# Single changes to a nanobody against an SRPBCC family protein

The target was an SRPBCC family protein from the Terrabacteria group, and the sequence used may be just one domain of it.

Target sequence: MAAIRESIEIERRPEDVFAYLDALARHGEWQQSIVSVQVAGDTPTKVGTRATETRRVGGRQQAVTYEITEHNPPRSFAFRGIDGPIRPVGRGTVEPLGDGSRSRLTLELDFEGHGIGKLLRPMVVRQARKQVPQDHQRLKQRLESGAA

The site combined a largely nonpolar helical stretch with strands carrying aromatic, aliphatic and charged side chains. The binder was a nanobody (VHH).

Starting design: EVQLVESGGGVVQPGGSLRLSCAASGFTFSEYAMHWVRQAPGKGPEWVSSISASGSETLYADSVKGRFTISRDNSKNTLYLQMNSLRPEDTALYYCARTIVSLLGPTFISFEIDYSSQGTLVTVSS

Backbone model:
Amino acid sequence: MAAIRESIEIERRPEDVFAYLDALARHGEWQQSIVSVQVAGDTPTKVGTRATETRRVGGRQQAVTYEITEHNPPRSFAFRGIDGPIRPVGRGTVEPLGDGSRSRLTLELDFEGHGIGKLLRPMVVRQARKQVPQDHQRLKQRLESGAA
Amino acid sequence: EVQLVESGGGVVQPGGSLRLSCAASGFTFSEYAMHWVRQAPGKGPEWVSSISASGSETLYADSVKGRFTISRDNSKNTLYLQMNSLRPEDTALYYCARTIVSLLGPTFISFEIDYSSQGTLVTVSS
């Protein structure tokens, strides 16, 4: 069903993993190109929360906006992109492992193409299959190092 | 080391036909969506057509729809543009280009059209 389904085991309990991911404004701590993340409103993350990520790409700043579509701490969350020709649709789950001191994070990710984005979707999927495991490793390292 | 080399341009009368080719090297051609872009004298670049990496999806500017056909042969690393029913307005320098896609985190998709070529001149005149 989803174009990408990737799992990783993290040596932190689910509440820690989820809380770090849920801190949208902190995503620049583990994602290199982020200039800023602006979260709409000052309320805790919930269904309907929108965030705008600004990144520097090719010497210019670009921005994308996504919306939270599921939010069930500490177990699951979902999001969708709301602008641009290709918009991500993703769902993450955090499952306890062992005595609950470890977690399995699973991301299911797909993309909706609009206009020329429909033509480009297969390239995006292929790139995501290469990049998502690398992103997961960076997140794991950040969480396990105690810097999160 | 990415190279895109266009050929097949020339002078043709209105109503005539030309077939442009673009030979690609220095990257895995079959993994990239490709485009034709043209630039008429004194004007900015104009997108003409796009084709998906597999060749299964195509898209055309309204000004060329029904007259131009984009295609590719991934075994020969070559992109094509068949141009029929040519008009003086089609006079331009024609470039091929590839799309570069970057995924930065699960939420950020960036696209870039990569030009690295000289183009091939098409002149449509009596």
């Amino acid at each position: 069903m989803a174009a990408i389904r990737e799992s990783i085991e993290i040596e932190r309990r689910p509440e820690d993993v989820f809380a770090y991911l849920d801190a949208l404004a902190r995503h620049g701590e583990w994602q290199q190109s982020i200039v800023s993340v602006q979260v709409a409103g000052d309320t805790p993350t919930k269904v309907g929360t929108r965030a705008t990520e600004t990144r520097r790409v090719g010497g210019r700043q670009q921005a994308v906006t996504y919306e939270i579509t599921e939010h069930n701490p500490p177990r699951s969350f979902a999001f969708r992109g709301i602008d641009g020709p290709i918009r991500p649709v993703g769902r993450g789950t955090v499952e306890p492992l062992g005595d609950g001191s470890r977690s399995r994070l699973t991301l299911e990710l797909d993309f909706e193409g609009h206009g020329i984005g429909k033509l480009l979707r297969p390239m995006v999927v292929r790139q995501a299959r290469k990049q998502v495991p690398q992103d997961h490793q960076r997140l794991k390292q950040r969480l396990e190092s105690g810097a999160a | 080391e990415v190279q895109l080399v266009e050929s097949g341009g020339g002078v043709v009368q209105p109503g005539g036909s030309l077939r442009l080719s673009c030979a690609a090297s220095g990257f895995t051609f079959s993994e990239y969506a490709m485009h034709w872009v043209r630039q008429a004298p004194g004007k900015g670049p104009e997108w003409v057509s796009s084709i998906s990496a597999s060749g299964s999806e195509t898209l055309y500017a309204d000004s060329v729809k029904g007259r131009f056909t984009i295609s590719r042969d991934n075994s020969k690393n070559t992109l094509y543009l068949q141009m029929n029913s040519l008009r003086p307005e089609d006079t331009a320098l024609y470039y091929c280009a590839r799309t570069i896609v970057s995924l930065l985190g699960p939420t950020f998709i960036s696209f870039e059209i990569d030009y690295s070529s000289q183009g091939t001149l098409v002149t449509v005149s009596s």

Residues are numbered sequentially along each chain, without an antibody numbering scheme. All structures and binding outcomes here were computed, not measured. Each step made one change to the working design, meaning the best variant up to that point.

## Step 1: I109F

Binder I109, which lay against target P88, F111 and V124, was changed to phenylalanine. The variant scored far below the working design and was dropped. It had no reliable predicted pose, so its contacts could not be read. The space among those three residues may have been too tight for a rigid aromatic ring.

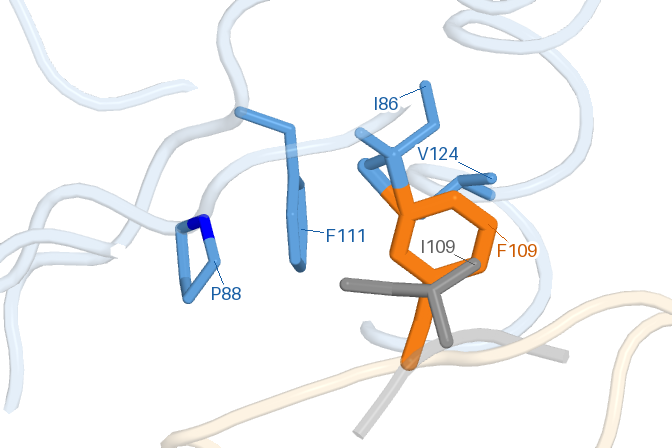
I109F beside target I86, P88, F111 and V124, with the old side chain in gray, the new one in orange and target residues in blue. Dashes in these pictures mark polar contacts in a single prediction; the description keeps to bonds found in a majority of the models.

## Step 2: T107S

Serine replaced binder T107, which hydrogen-bonded to target E53 and rested against Y66 and F79. This scored far below the working design, and threonine stayed. The binder could not be placed with confidence. Since serine retains the hydroxyl, the missing methyl probably mattered, either for packing or for orienting the hydrogen bond.

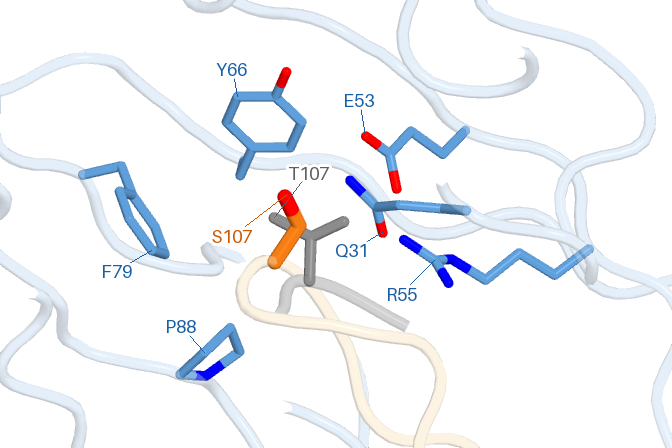
T107S with target Q31, E53, R55, Y66, F79 and P88.

## Step 3: A33V

Binder A33 only grazed target L119, L120 and M123 before it was changed to valine. The result scored above the starting sequence and became the working design.

V33 packed against all three residues, suggesting that its two extra methyl groups filled a gap over the nonpolar helix face. Elsewhere, binder L103 gained contact with target Q127, while binder T99 lost contact with target M123.

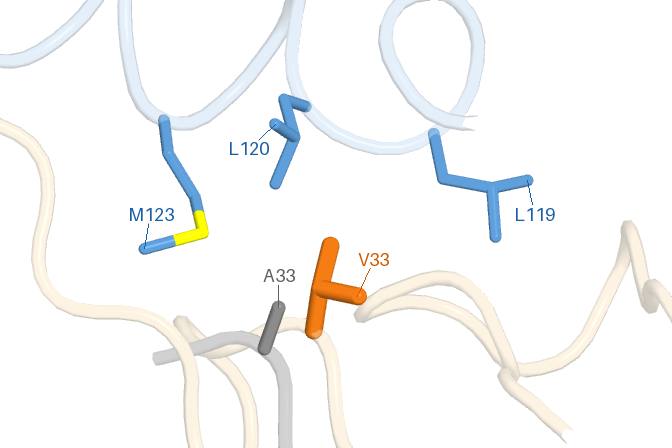
A33V with target L119, L120 and M123.

## Step 4: L59Y

Tyrosine took the place of binder L59, which touched target I116 and L119. It scored far below the working design and was set aside. No dependable pose emerged to show why, though a longer, hydroxyl-tipped ring may have fitted this aliphatic patch less well than leucine.

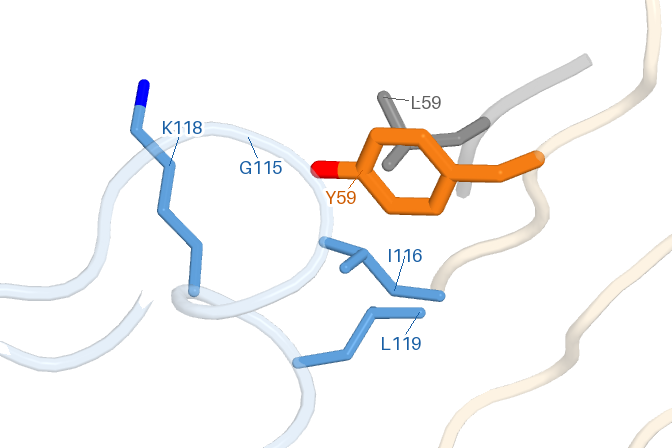
L59Y with target G115, I116, K118 and L119.

## Step 5: T107I

Binder T107, the hydrogen-bond partner of target E53 and neighbor of Y66 and F79, was changed to isoleucine. The variant scored below the working design and was not kept.

I107 packed against target E53, Y66, F79 and P88, but the hydrogen bond was gone, and binder P106 lost contact with target L109. Added nonpolar bulk apparently did not make up for these losses. Together with T107S, this suggested that the position used both the hydroxyl and the methyl of threonine.

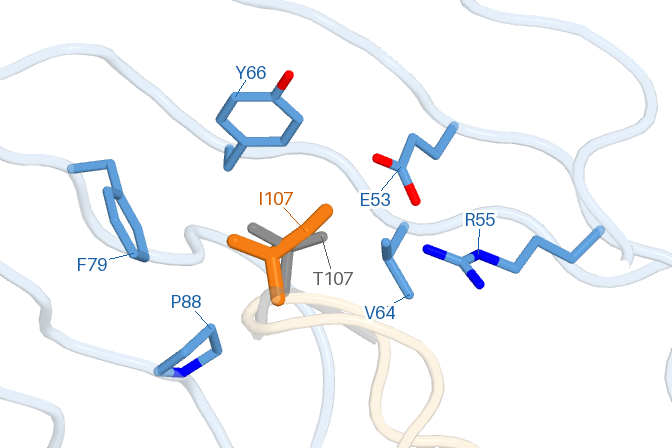
T107I with target E53, R55, V64, Y66, F79 and P88.

## Step 6: E31Q

Binder E31 lay against target R126 and shared a backbone hydrogen bond with it. Its neutral counterpart, glutamine, scored about level with the working design, so glutamate remained.

The new residue kept both interactions, and binder T99 regained contact with target M123. A negative charge beside the arginine therefore seemed to contribute little.

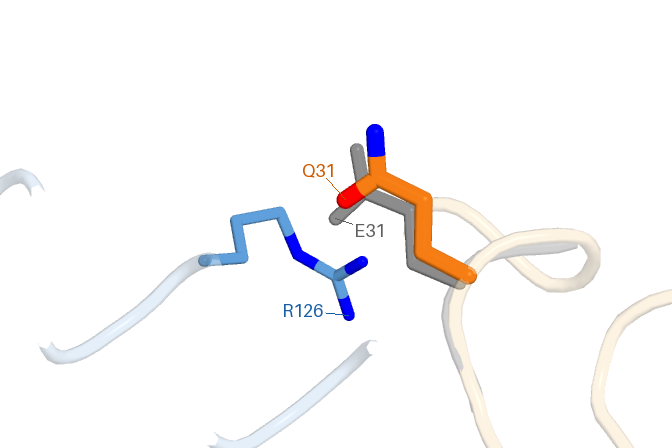
E31Q beside target R126.

## Step 7: E31W

Tryptophan was tried at binder E31, again in place of a residue that packed against target R126 and made a backbone hydrogen bond to it. The variant scored about the same as the working design and was not adopted. W31 still touched R126 but lacked the hydrogen bond. Tolerance of so large a ring suggested open space around this position.

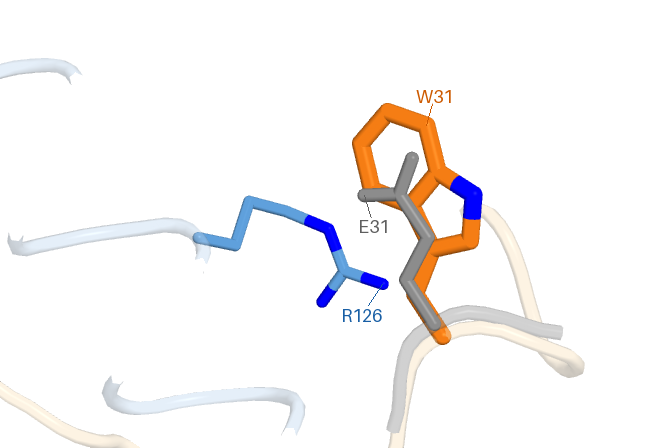
E31W beside target R126.

## Step 8: F108V

Binder F108 spread across target E53, R55, V57, Q62, A63 and V64. With valine in its place, the design scored below the working design, and phenylalanine was retained.

V108 reached only target V64, and the binder took a different pose. A small branched side chain probably could not cover the strand surface as the broad ring had, although the shift in pose made the cause harder to localize.

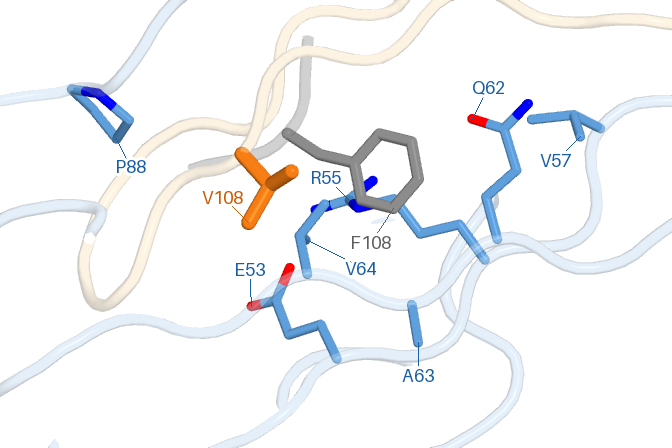
F108V with target E53, R55, V57, Q62, A63, V64 and P88.

## Step 9: L103V

Binder L103, in contact with target F111, Q127 and A128, was shortened to valine. This scored above the working design and was carried forward alongside A33V.

V103 traded target F111 for V124, kept Q127 and A128, and added a backbone hydrogen bond to Q127. Binder V101 also came into contact with Q127. The shorter side chain may have let the loop settle closer to the helix.

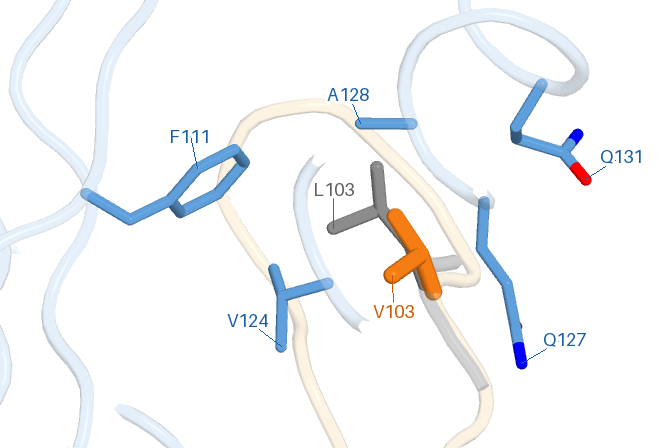
L103V with target F111, V124, Q127, A128 and Q131.

## Step 10: Y32N

Asparagine replaced binder Y32, which leaned on target M123. The variant scored above the working design, so Y32N joined A33V and L103V.

N32 itself hardly reached M123. However, binder T99 regained contact with that methionine and binder F111 picked up target I116, while binder F108 lost target E53. The local contacts did not explain the gain, but removing the ring may have allowed the rest of the interface to seat better.

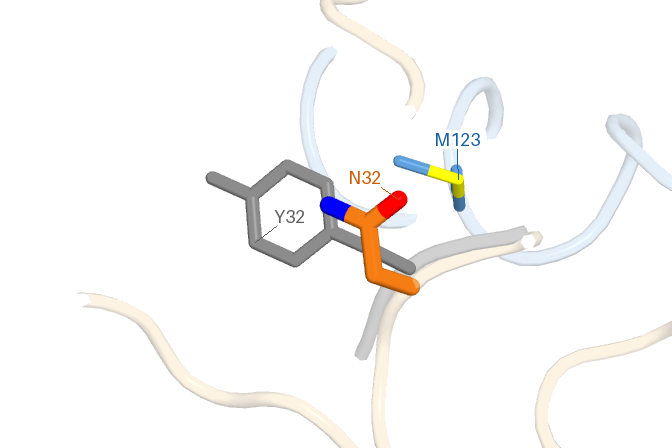
Y32N beside target M123.

## Step 11: V103I

Binder V103 touched target V124, Q127 and A128, with a backbone hydrogen bond to Q127. Lengthening it to isoleucine gave a variant that scored below the working design, and valine stayed.

I103 touched the same three residues, but the backbone hydrogen bonds to Q127 from binder positions 103 and 101 were both lost. As valine had also outdone leucine, one extra carbon seemed enough to hold the loop out of its best position.

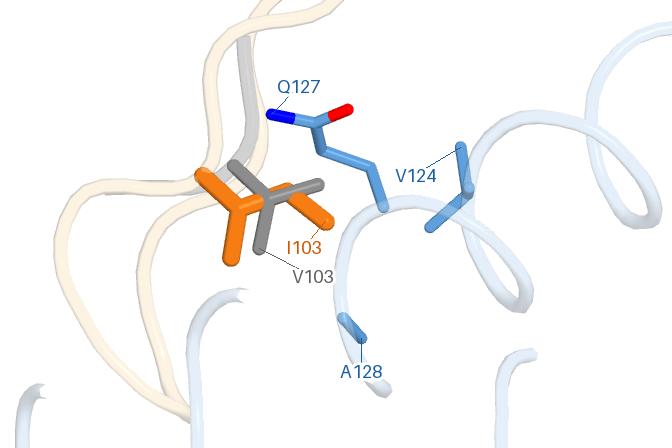
V103I with target V124, Q127 and A128.

## Step 12: S52N

Binder S52, which made only glancing contact with target L119, was changed to asparagine. The outcome was roughly even with the working design, which kept its serine. N52 did pack against L119, but a polar amide laid on a leucine probably offered little net benefit.

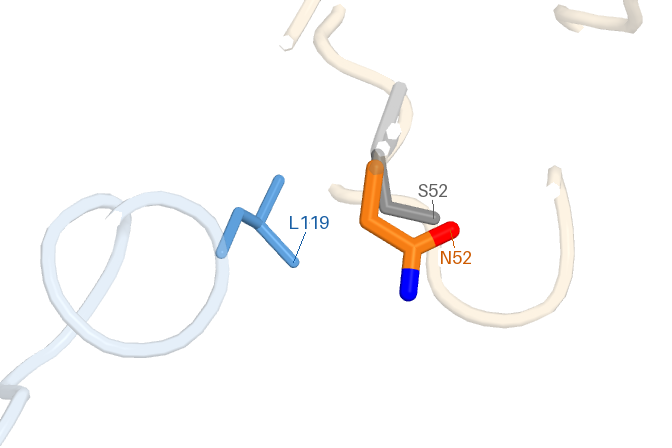
S52N beside target L119.

## Step 13: E31S

By this point binder E31 packed against target R126 without the backbone hydrogen bond. Serine in its place scored on a par with the working design and was not taken forward. S31 restored the hydrogen bond and gave up the packing, so either the two offset each other or neither mattered much.

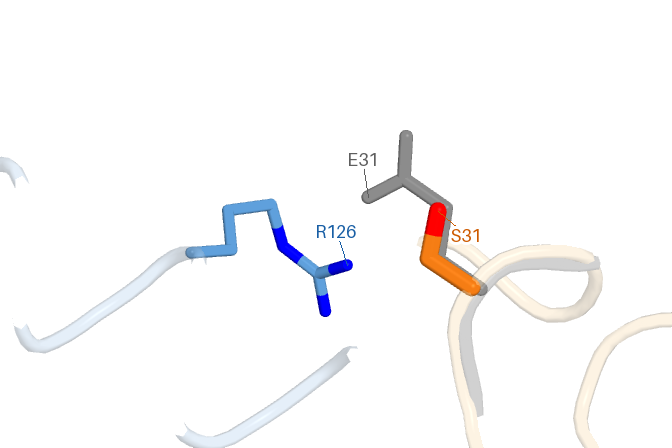
E31S beside target R126.

## Step 14: E31D

Aspartate shortened binder E31, still resting on target R126, while preserving its charge. The design scored neither clearly above nor below the working design, and glutamate was left in place. D31 made both the packing contact and the backbone hydrogen bond. Having both brought no evident gain, which suggested that R126 was a minor partner.

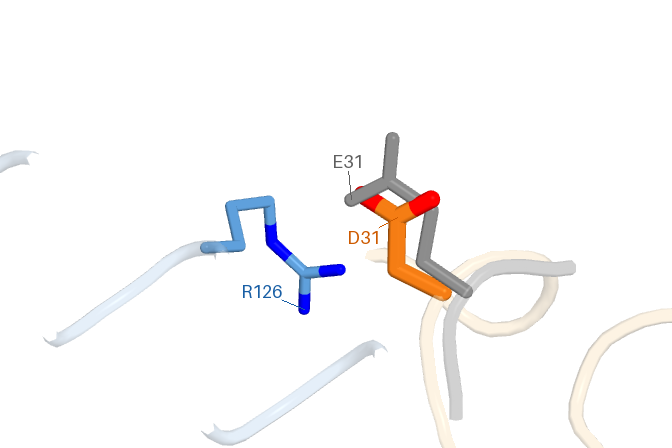
E31D beside target R126.

## Step 15: V101S

Binder V101 sat against target M123 and V124 and made a backbone hydrogen bond to Q127. Changed to serine, it scored far below the working design, and the change was discarded. The predicted complex was too uncertain to interpret. A small polar side chain would likely leave the nonpolar helix face poorly covered and might also loosen the loop.

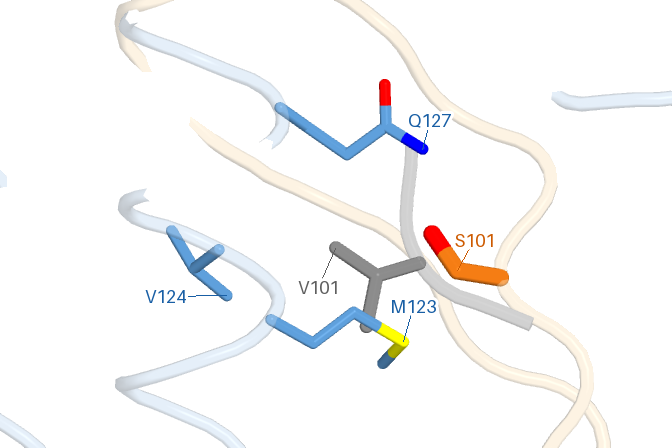
V101S with target M123, V124 and Q127.

## Step 16: F108E

Glutamate replaced binder F108, which then covered target R55, V57, Q62, A63 and V64. The variant scored far below the working design and was rejected.

E108 kept contact with only R55 and V64 of that set and brought its negative charge close to target E53. Binder L104 gained a contact with target S33. Valine had also lost packing here at a smaller cost, so charge repulsion probably added to the penalty despite the nearby arginine.

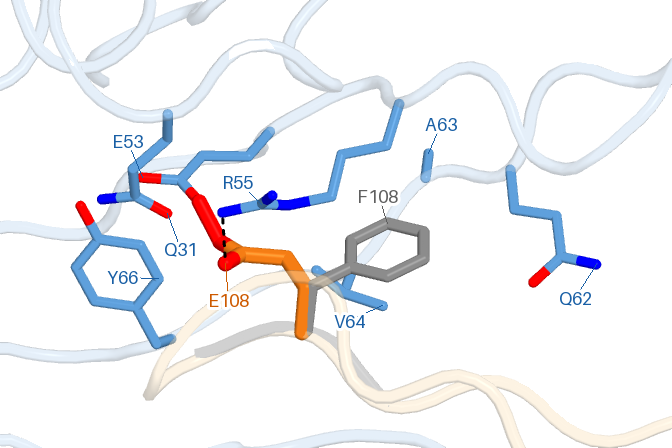
F108E with target Q31, E53, R55, Q62, A63, V64 and Y66.

## The resulting design

The best design carried A33V, L103V and Y32N. It scored far above the start, and its interface was predicted with confidence.

Final sequence: EVQLVESGGGVVQPGGSLRLSCAASGFTFSENVMHWVRQAPGKGPEWVSSISASGSETLYADSVKGRFTISRDNSKNTLYLQMNSLRPEDTALYYCARTIVSVLGPTFISFEIDYSSQGTLVTVSS

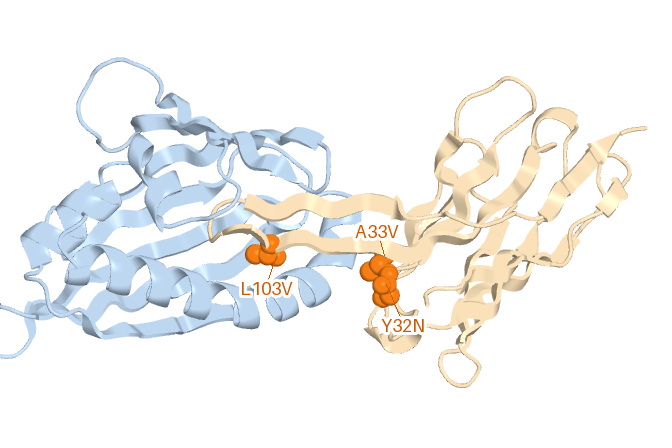
The whole final complex, with the target in pale blue, the binder in pale orange and the side chains that differ from the start as orange spheres.

## What this target wants from a binder

Along the target's helical stretch from I116 to A128, the predictions favored compact nonpolar side chains. Valine suited binder position 33 against target L119, L120 and M123. It also suited binder positions 101 and 103, where it packed against target V124 and left room for backbone hydrogen bonds to Q127. Leucine was preferred to tyrosine at binder position 59, and asparagine to tyrosine at 32.

On the strands, the predictions favored binder T107 for its hydrogen bond to target E53 and its packing against Y66 and F79. They also favored the broad, uncharged ring of binder F108, and the aliphatic binder I109 against target I86, P88, F111 and V124. Binder position 31 tolerated varied sizes and the loss of its charge, and asparagine at 52 made little difference.

For predicted binding, the things to avoid in the binder were aromatic bulk at 59 and 109, serine at 101, leucine or isoleucine at 103, loss of either the methyl or the hydroxyl at 107, and a small or, above all, acidic side chain at 108.